# Reshaping a minibinder against a TfoX C-terminal domain-containing protein

Target: MKNLGKTSVQWLKAVGIHSPEQLRAVGAAAAYSKVKSRGFRVSKVLLYALEGALLDVHWSELNEDHKSKLLKDTQQPLSPPT

Starting binder: SNFEDRVFKRAEEAKDEIERAALEYALEGMDVVEEAGKNAKKAVKEFVEDIKGEDKEILKNMRNLYKEAVKESKDEKREKYKLFVDFLKEAIN

Modelled complex:
Amino acid sequence: MKNLGKTSVQWLKAVGIHSPEQLRAVGAAAAYSKVKSRGFRVSKVLLYALEGALLDVHWSELNEDHKSKLLKDTQQPLSPPT
Amino acid sequence: SNFEDRVFKRAEEAKDEIERAALEYALEGMDVVEEAGKNAKKAVKEFVEDIKGEDKEILKNMRNLYKEAVKESKDEKREKYKLFVDFLKEAIN
Repeated sequence: MKNLGKTSVQWLKAVGIHSPEQLRAVGAAAAYSKVKSRGFRVSKVLLYALEGALLDVHWSELNEDHKSKLLKDTQQPLSPPT
Repeated sequence: SNFEDRVFKRAEEAKDEIERAALEYALEGMDVVEEAGKNAKKAVKEFVEDIKGEDKEILKNMRNLYKEAVKESKDEKREKYKLFVDFLKEAIN
């Protein structure tokens, strides 16, 4: 996938995300949160890279409103299934 | 790359939190360089801006690692790693 290198892929695998289909099902915000919660020290650029990968664009092409929404989505508690 | 693989292994085995954090951020940055294409300067700048508030020892360890990455690389990749060295130098001071 675009934006995602060897290390990013290994980190996704470590949190149970092994395919592009699984990444799409989880979503960029949740995937980033899982990697961060696992204890990996990561920047917001990983969040943008994951979103860009799902949209097939380089993450630097995401506009500021989109980046802000993504970040907001990662700052809210994950809702457990009810 | 062979160098990124060795760094990944070092990060998995790191005992020290400062060292581990620096290796992990540096690994993310190596992916940024590998995937940036023509957007490398913008991508590196945005990455360093996001982490510049970290402990200065983390930033210093990252810069030293990227200096090694410069030595291990050629052509465009080498130039991209030099960008990291330069931006981290500014962020430290």

All structures here, and all verdicts on whether binding rises, falls or holds, are computed rather than measured.

## A to Q at position 36, N to K at 39, A to L at 43, E to D at 54

Q: The binder's A36 grazes target H58, N39 hydrogen-bonds to target S60, A43 rests on target W59, and E54 pairs with target R41. How does this variant fare?

A: Predicted binding is greatly reduced, so the starting design remains the reference. No reliable pose emerges to show which swap matters.

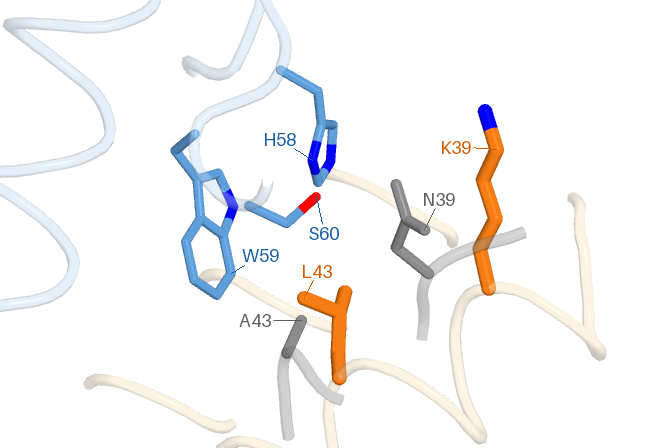
Swaps at 39 and 43 near target H58, W59 and S60, with old side chains gray, new ones orange and target residues blue. Each close-up shows one of several predicted models, with close polar atoms joined by dashes; some don't hold up in repeat predictions, and the text doesn't count them.

## E to A at position 28, D to Q at 31

Q: Binder E28 hydrogen-bonds to target S43 and L46, and binder D31 to target T7 and S8. What follows from replacing both?

A: The pair is computed to be highly unfavorable, and placement becomes uncertain. Both carboxylates bonded to target backbone, so their loss may remove anchoring.

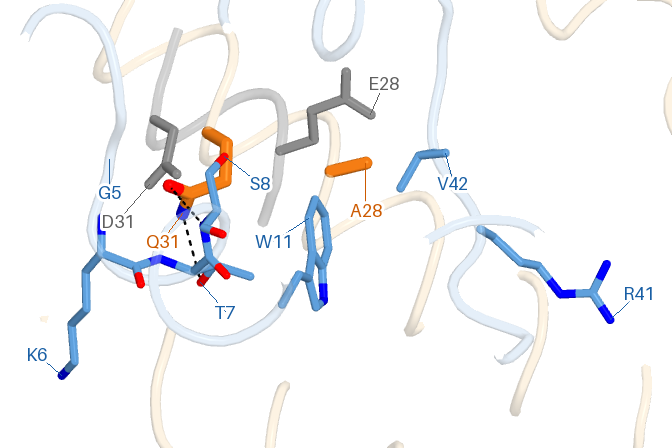
Swaps at 28 and 31, with target G5 through S8, W11, R41 and V42.

## E to V at position 24, D to N at 31

Q: Binder E24 touches target W11 and F40 and bonds to R41's backbone; binder D31 holds target T7 and S8. What happens without their charges?

A: Predicted binding drops sharply, with no dependable pose. Valine's side chain cannot hydrogen-bond, and asparagine trades an acceptor for a donor; either could matter.

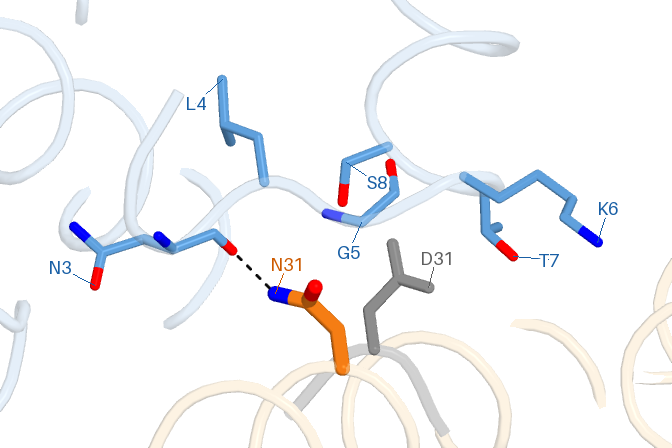
The swap at 31 beside target N3 through S8.

## D to R at position 31, A to K at 36

Q: Binder D31 bonds to target T7 and S8, while binder A36 skims target H58. How do basic residues compare?

A: They are computed to be very unfavorable. The binder docks differently, with R31 bonding to target S60 and K36 making no lasting contact. Arginine probably cannot fill a site suited to a small acceptor.

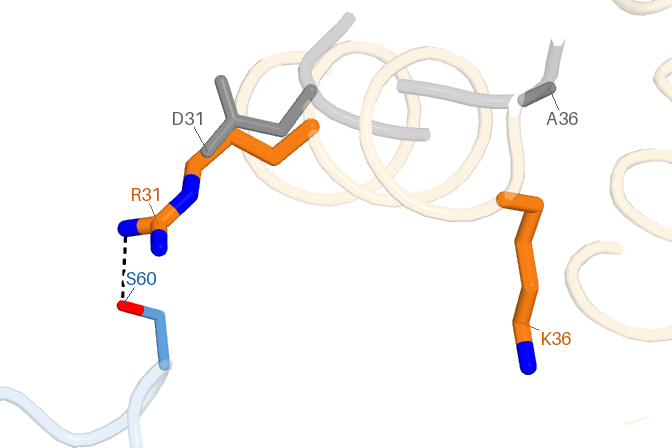
Swaps at 31 and 36 with target S60, the old binder overlaid on the new pose.

## F to T at position 8, A to D at 21, L to T at 27, E to V at 35

Q: On the target, F8 covers T7 and Q10, A21 meets R41, L27 meets T7, and E35 lies along N3, L4 and G5. What is the net effect?

A: Predicted binding is much reduced. Binder D21 gains a salt bridge to target R41 and T27 still touches target T7, but T8 scarcely reaches the target and V35 leaves target L4 and G5. Thinner packing may contribute.

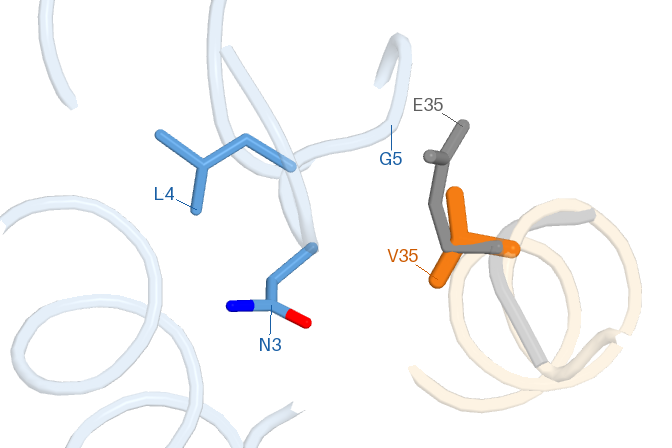
The swap at 35 beside target N3, L4 and G5.

## D to M at position 5, F to A at 8, E to Y at 17, K to I at 42

Q: Binder D5 and E17 form salt bridges with target K6 and R41. Binder F8 covers target T7 and Q10, and K42 bonds to target S60's backbone. Does binding shift?

A: The variant is computed to be unfavorable. Binder Y17 bonds to target R41, but M5 and A8 disengage and I42 only brushes target S60. A looser first helix is a plausible cause.

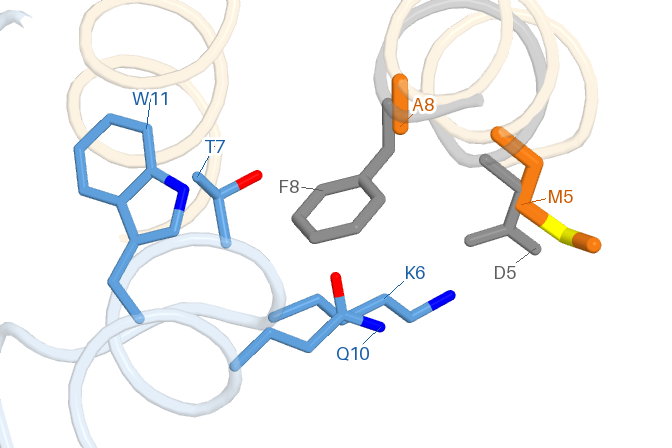
Swaps at 5 and 8 facing target K6, T7, Q10 and W11.

## D to Y at position 5, A to I at 21, Y to R at 25, F to G at 47

Q: On the target, D5 pairs with K6, A21 touches R41, Y25 spans R41 through S43, and F47 covers S43 and V45. What results?

A: Predicted binding falls steeply, and no trustworthy pose is found. Glycine at 47 may both remove packing and weaken the third helix, though no swap is isolated.

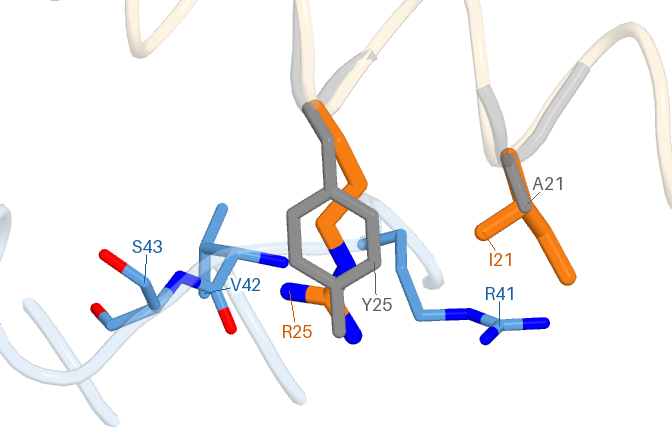
Swaps at 21 and 25 near target R41, V42 and S43, overlaid on the earlier pose.

## F to Y at position 8, E to D at 24

Q: Binder F8 lies on target T7 and Q10; binder E24 touches target W11 and F40 and bonds to R41's backbone. Do these close substitutes matter?

A: Predicted binding is improved, making this the new reference. Binder Y8 also reaches target W11, while D24 keeps the backbone bond with less packing. Wider aromatic contact or a less flexible acid could explain the gain.

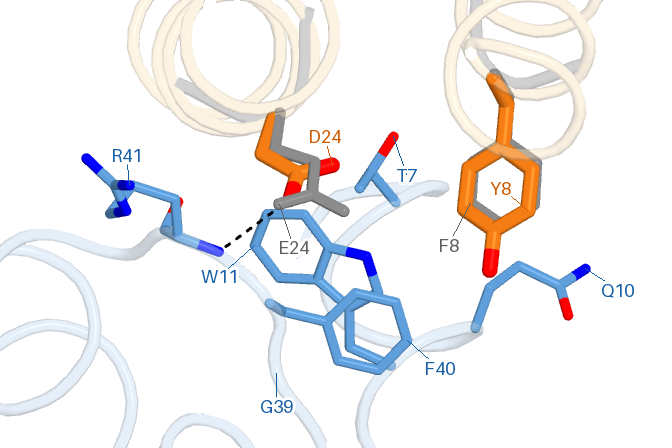
Swaps at 8 and 24 with target T7, Q10, W11 and G39 through R41.

## E to Q at position 4, E to L at 12

Q: Binder E4 hydrogen-bonds to target T7's side chain and backbone, while binder E12 has no stable partner. What does neutralizing them do?

A: It is computed to be favorable, and both swaps join the reference. Binder Q4 keeps the side-chain bond, and L12 lightly touches target F40. These contacts hardly explain the improvement.

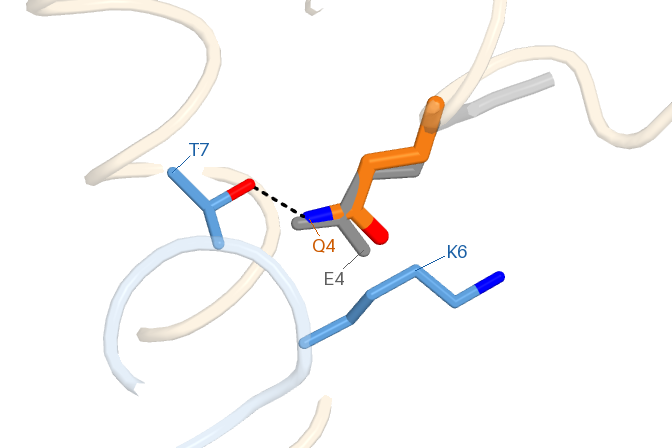
The swap at 4 beside target K6 and T7.

## D to Y at position 31, E to L at 46

Q: Binder D31 bonds to the target backbone from K6 through S8. Binder E46 rests on target W59 and pairs with K67. How do greasier residues perform?

A: Predicted binding is heavily reduced. Binder Y31 merely packs against target S8, and L46 keeps target W59 without the salt bridge. Packing apparently cannot replace those polar links.

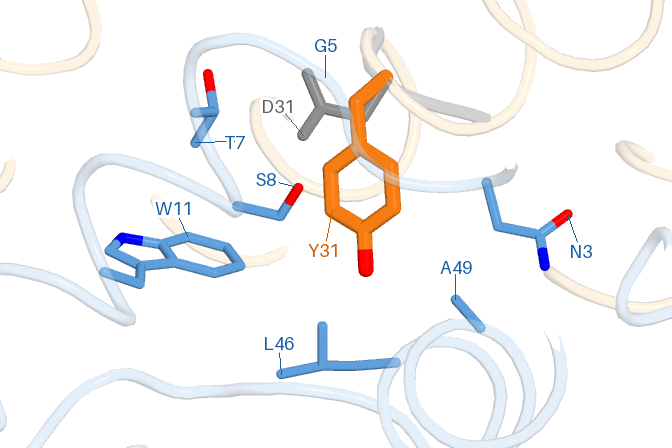
The swap at 31 among target N3, G5, T7, S8, W11, L46 and A49.

## A to M at position 36, E to R at 46

Q: Binder A36 just reaches target H58, and binder E46 contacts target W59 and K67. What do longer side chains bring?

A: The combination is computed to be unfavorable. Both new residues pack against target W59, but binder R46 puts positive charge near target K67, probably turning attraction into repulsion.

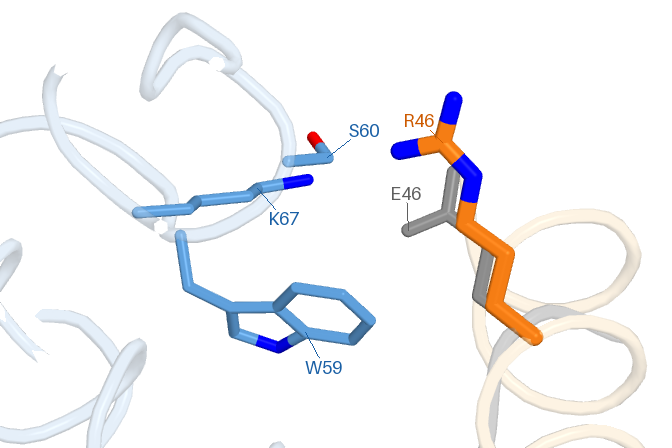
The swap at 46 with target W59, S60 and K67.

## D to I at position 31, V to M at 32

Q: Binder D31 bonds along target K6 through S8, while binder V32 brushes target V45 and W59. Which way does binding move?

A: Predicted binding suffers a large reduction. Binder M32 packs more fully against that pair, but I31 only skims target N3 and G5. The missing hydrogen bonds likely outweigh the added packing.

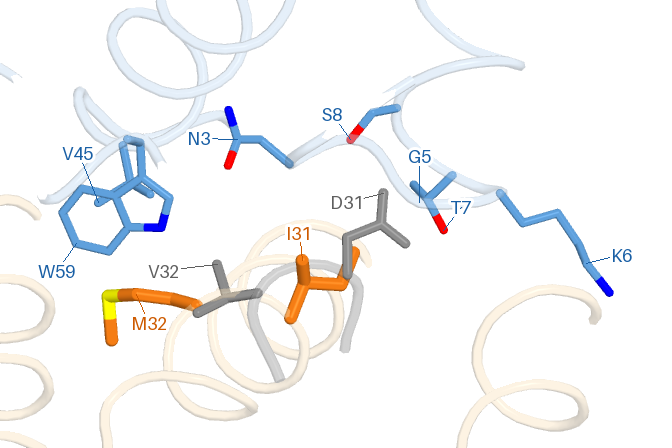
Swaps at 31 and 32 with target N3, G5 through S8, V45 and W59.

## L to A at position 27, E to N at 35, A to D at 43, D to A at 50

Q: On the target, L27 touches T7, E35 follows N3 through G5, A43 meets W59, and D50 forms a salt bridge with K44. What is the outcome?

A: Predicted binding is improved, and the reference takes all four swaps. The backbone of binder A27 bonds to target T7, and backbone bonds link binder N35 and G37 to target H58. Binder D43 stays on target W59, and A50 on target K44 without the salt bridge. Smaller residues at 27 and 35 may allow closer seating, although none is tested alone.

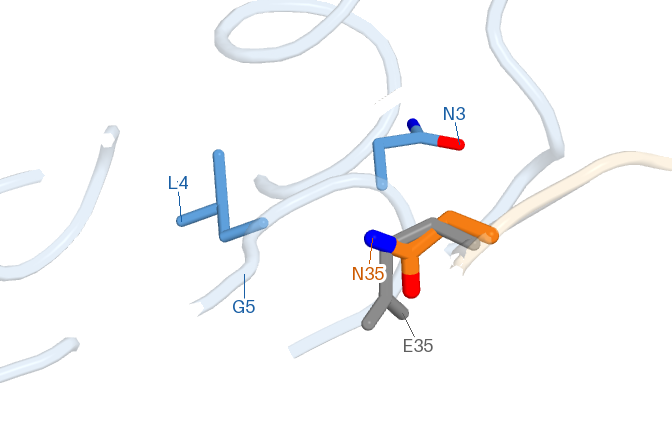
The swap at 35 beside target N3, L4 and G5.

## D to E at position 5, D to S at 31, V to I at 32, N to R at 35

Q: On the target, D5 pairs with K6, D31 bonds along G5 through S8, V32 grazes V45 and W59, and N35 meets N3 and H58. How does this set compare?

A: It is computed to be strongly unfavorable, leaving the pose unresolved. Losing binder D31 is again a suspect, though never the only change.

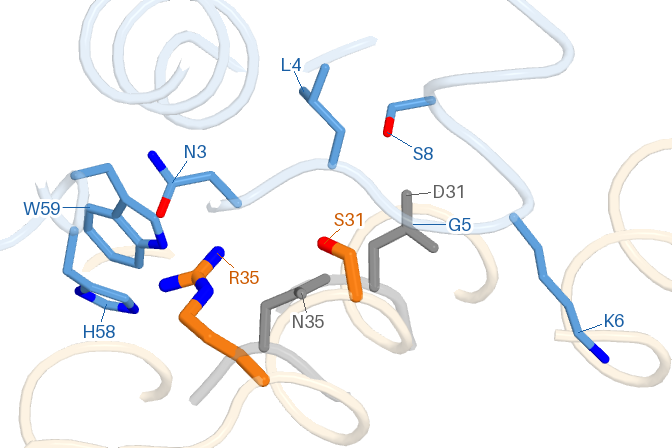
Swaps at 31 and 35 near target N3 through K6, S8, H58 and W59, overlaid on the earlier pose.

## D to S at position 5, A to T at 21, Y to R at 25, A to G at 27

Q: On the target, D5 pairs with K6, A21 touches R41, Y25 covers R41 through S43, and A27 sits against T7. What changes?

A: Predicted binding is reduced. Binder T21 stays on target R41 and R25 bonds to the backbone there, but S5 loses the salt bridge and G27 the packing on target T7. These losses, with vanished bonds to target H58, may be responsible.

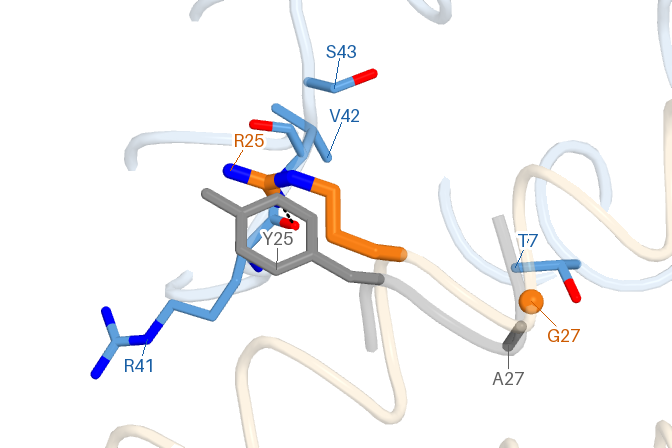
Swaps at 25 and 27 with target T7, R41, V42 and S43.

## A to E at position 21, A to S at 50

Q: Binder A21 and A50 pack against target R41 and K44, respectively. Does added polarity matter?

A: Predicted binding is essentially unchanged, so the reference stands. Both contacts persist, and binder E21 adds a salt bridge to target R41, perhaps offset by the cost of shedding water.

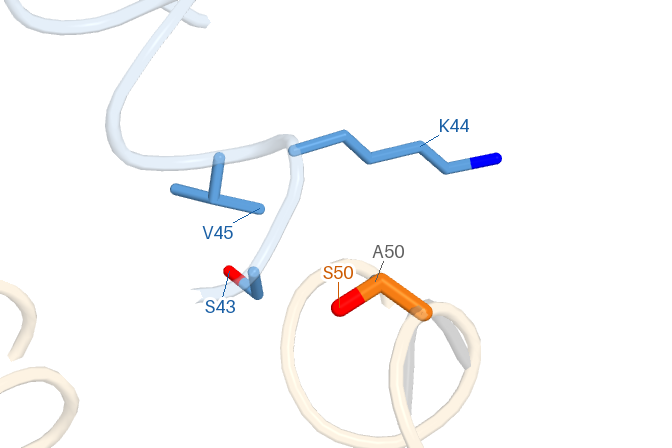
The swap at 50 beside target S43, K44 and V45.

## What the predictions favor

The best design overall carries Q4, Y8, L12, D24, A27, N35, D43 and A50. Its modelled interface is confident, and its predicted binding is greatly improved over the start.

Final binder: SNFQDRVYKRALEAKDEIERAALDYAAEGMDVVENAGKNAKKDVKEFVEAIKGEDKEILKNMRNLYKEAVKESKDEKREKYKLFVDFLKEAIN

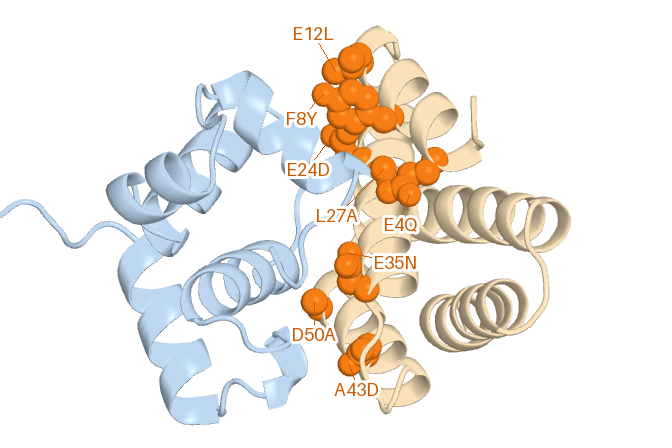
The final complex, target pale blue and binder pale orange, with changed side chains as orange spheres.

The predictions favor acids on the binder's second helix that accept hydrogen bonds from target backbone: D31 at G5 through S8, E28 at S43 and L46, and D24 at R41. Every variant replacing binder D31 is computed to be far less favorable.

Around these anchors, they favor aromatics at binder positions 8, 25 and 47, against target Q10, R41 through S43, and V45. Acids at 5 and 46 suit target K6 and K67, and compact residues at 27 and 35 accompany backbone bonds to target T7 and H58. Because swaps come in groups, these preferences are inferences. They argue against replacing the anchoring acids with hydrophobic residues, putting positive charge beside target K67, or counting on an extra salt bridge to target R41.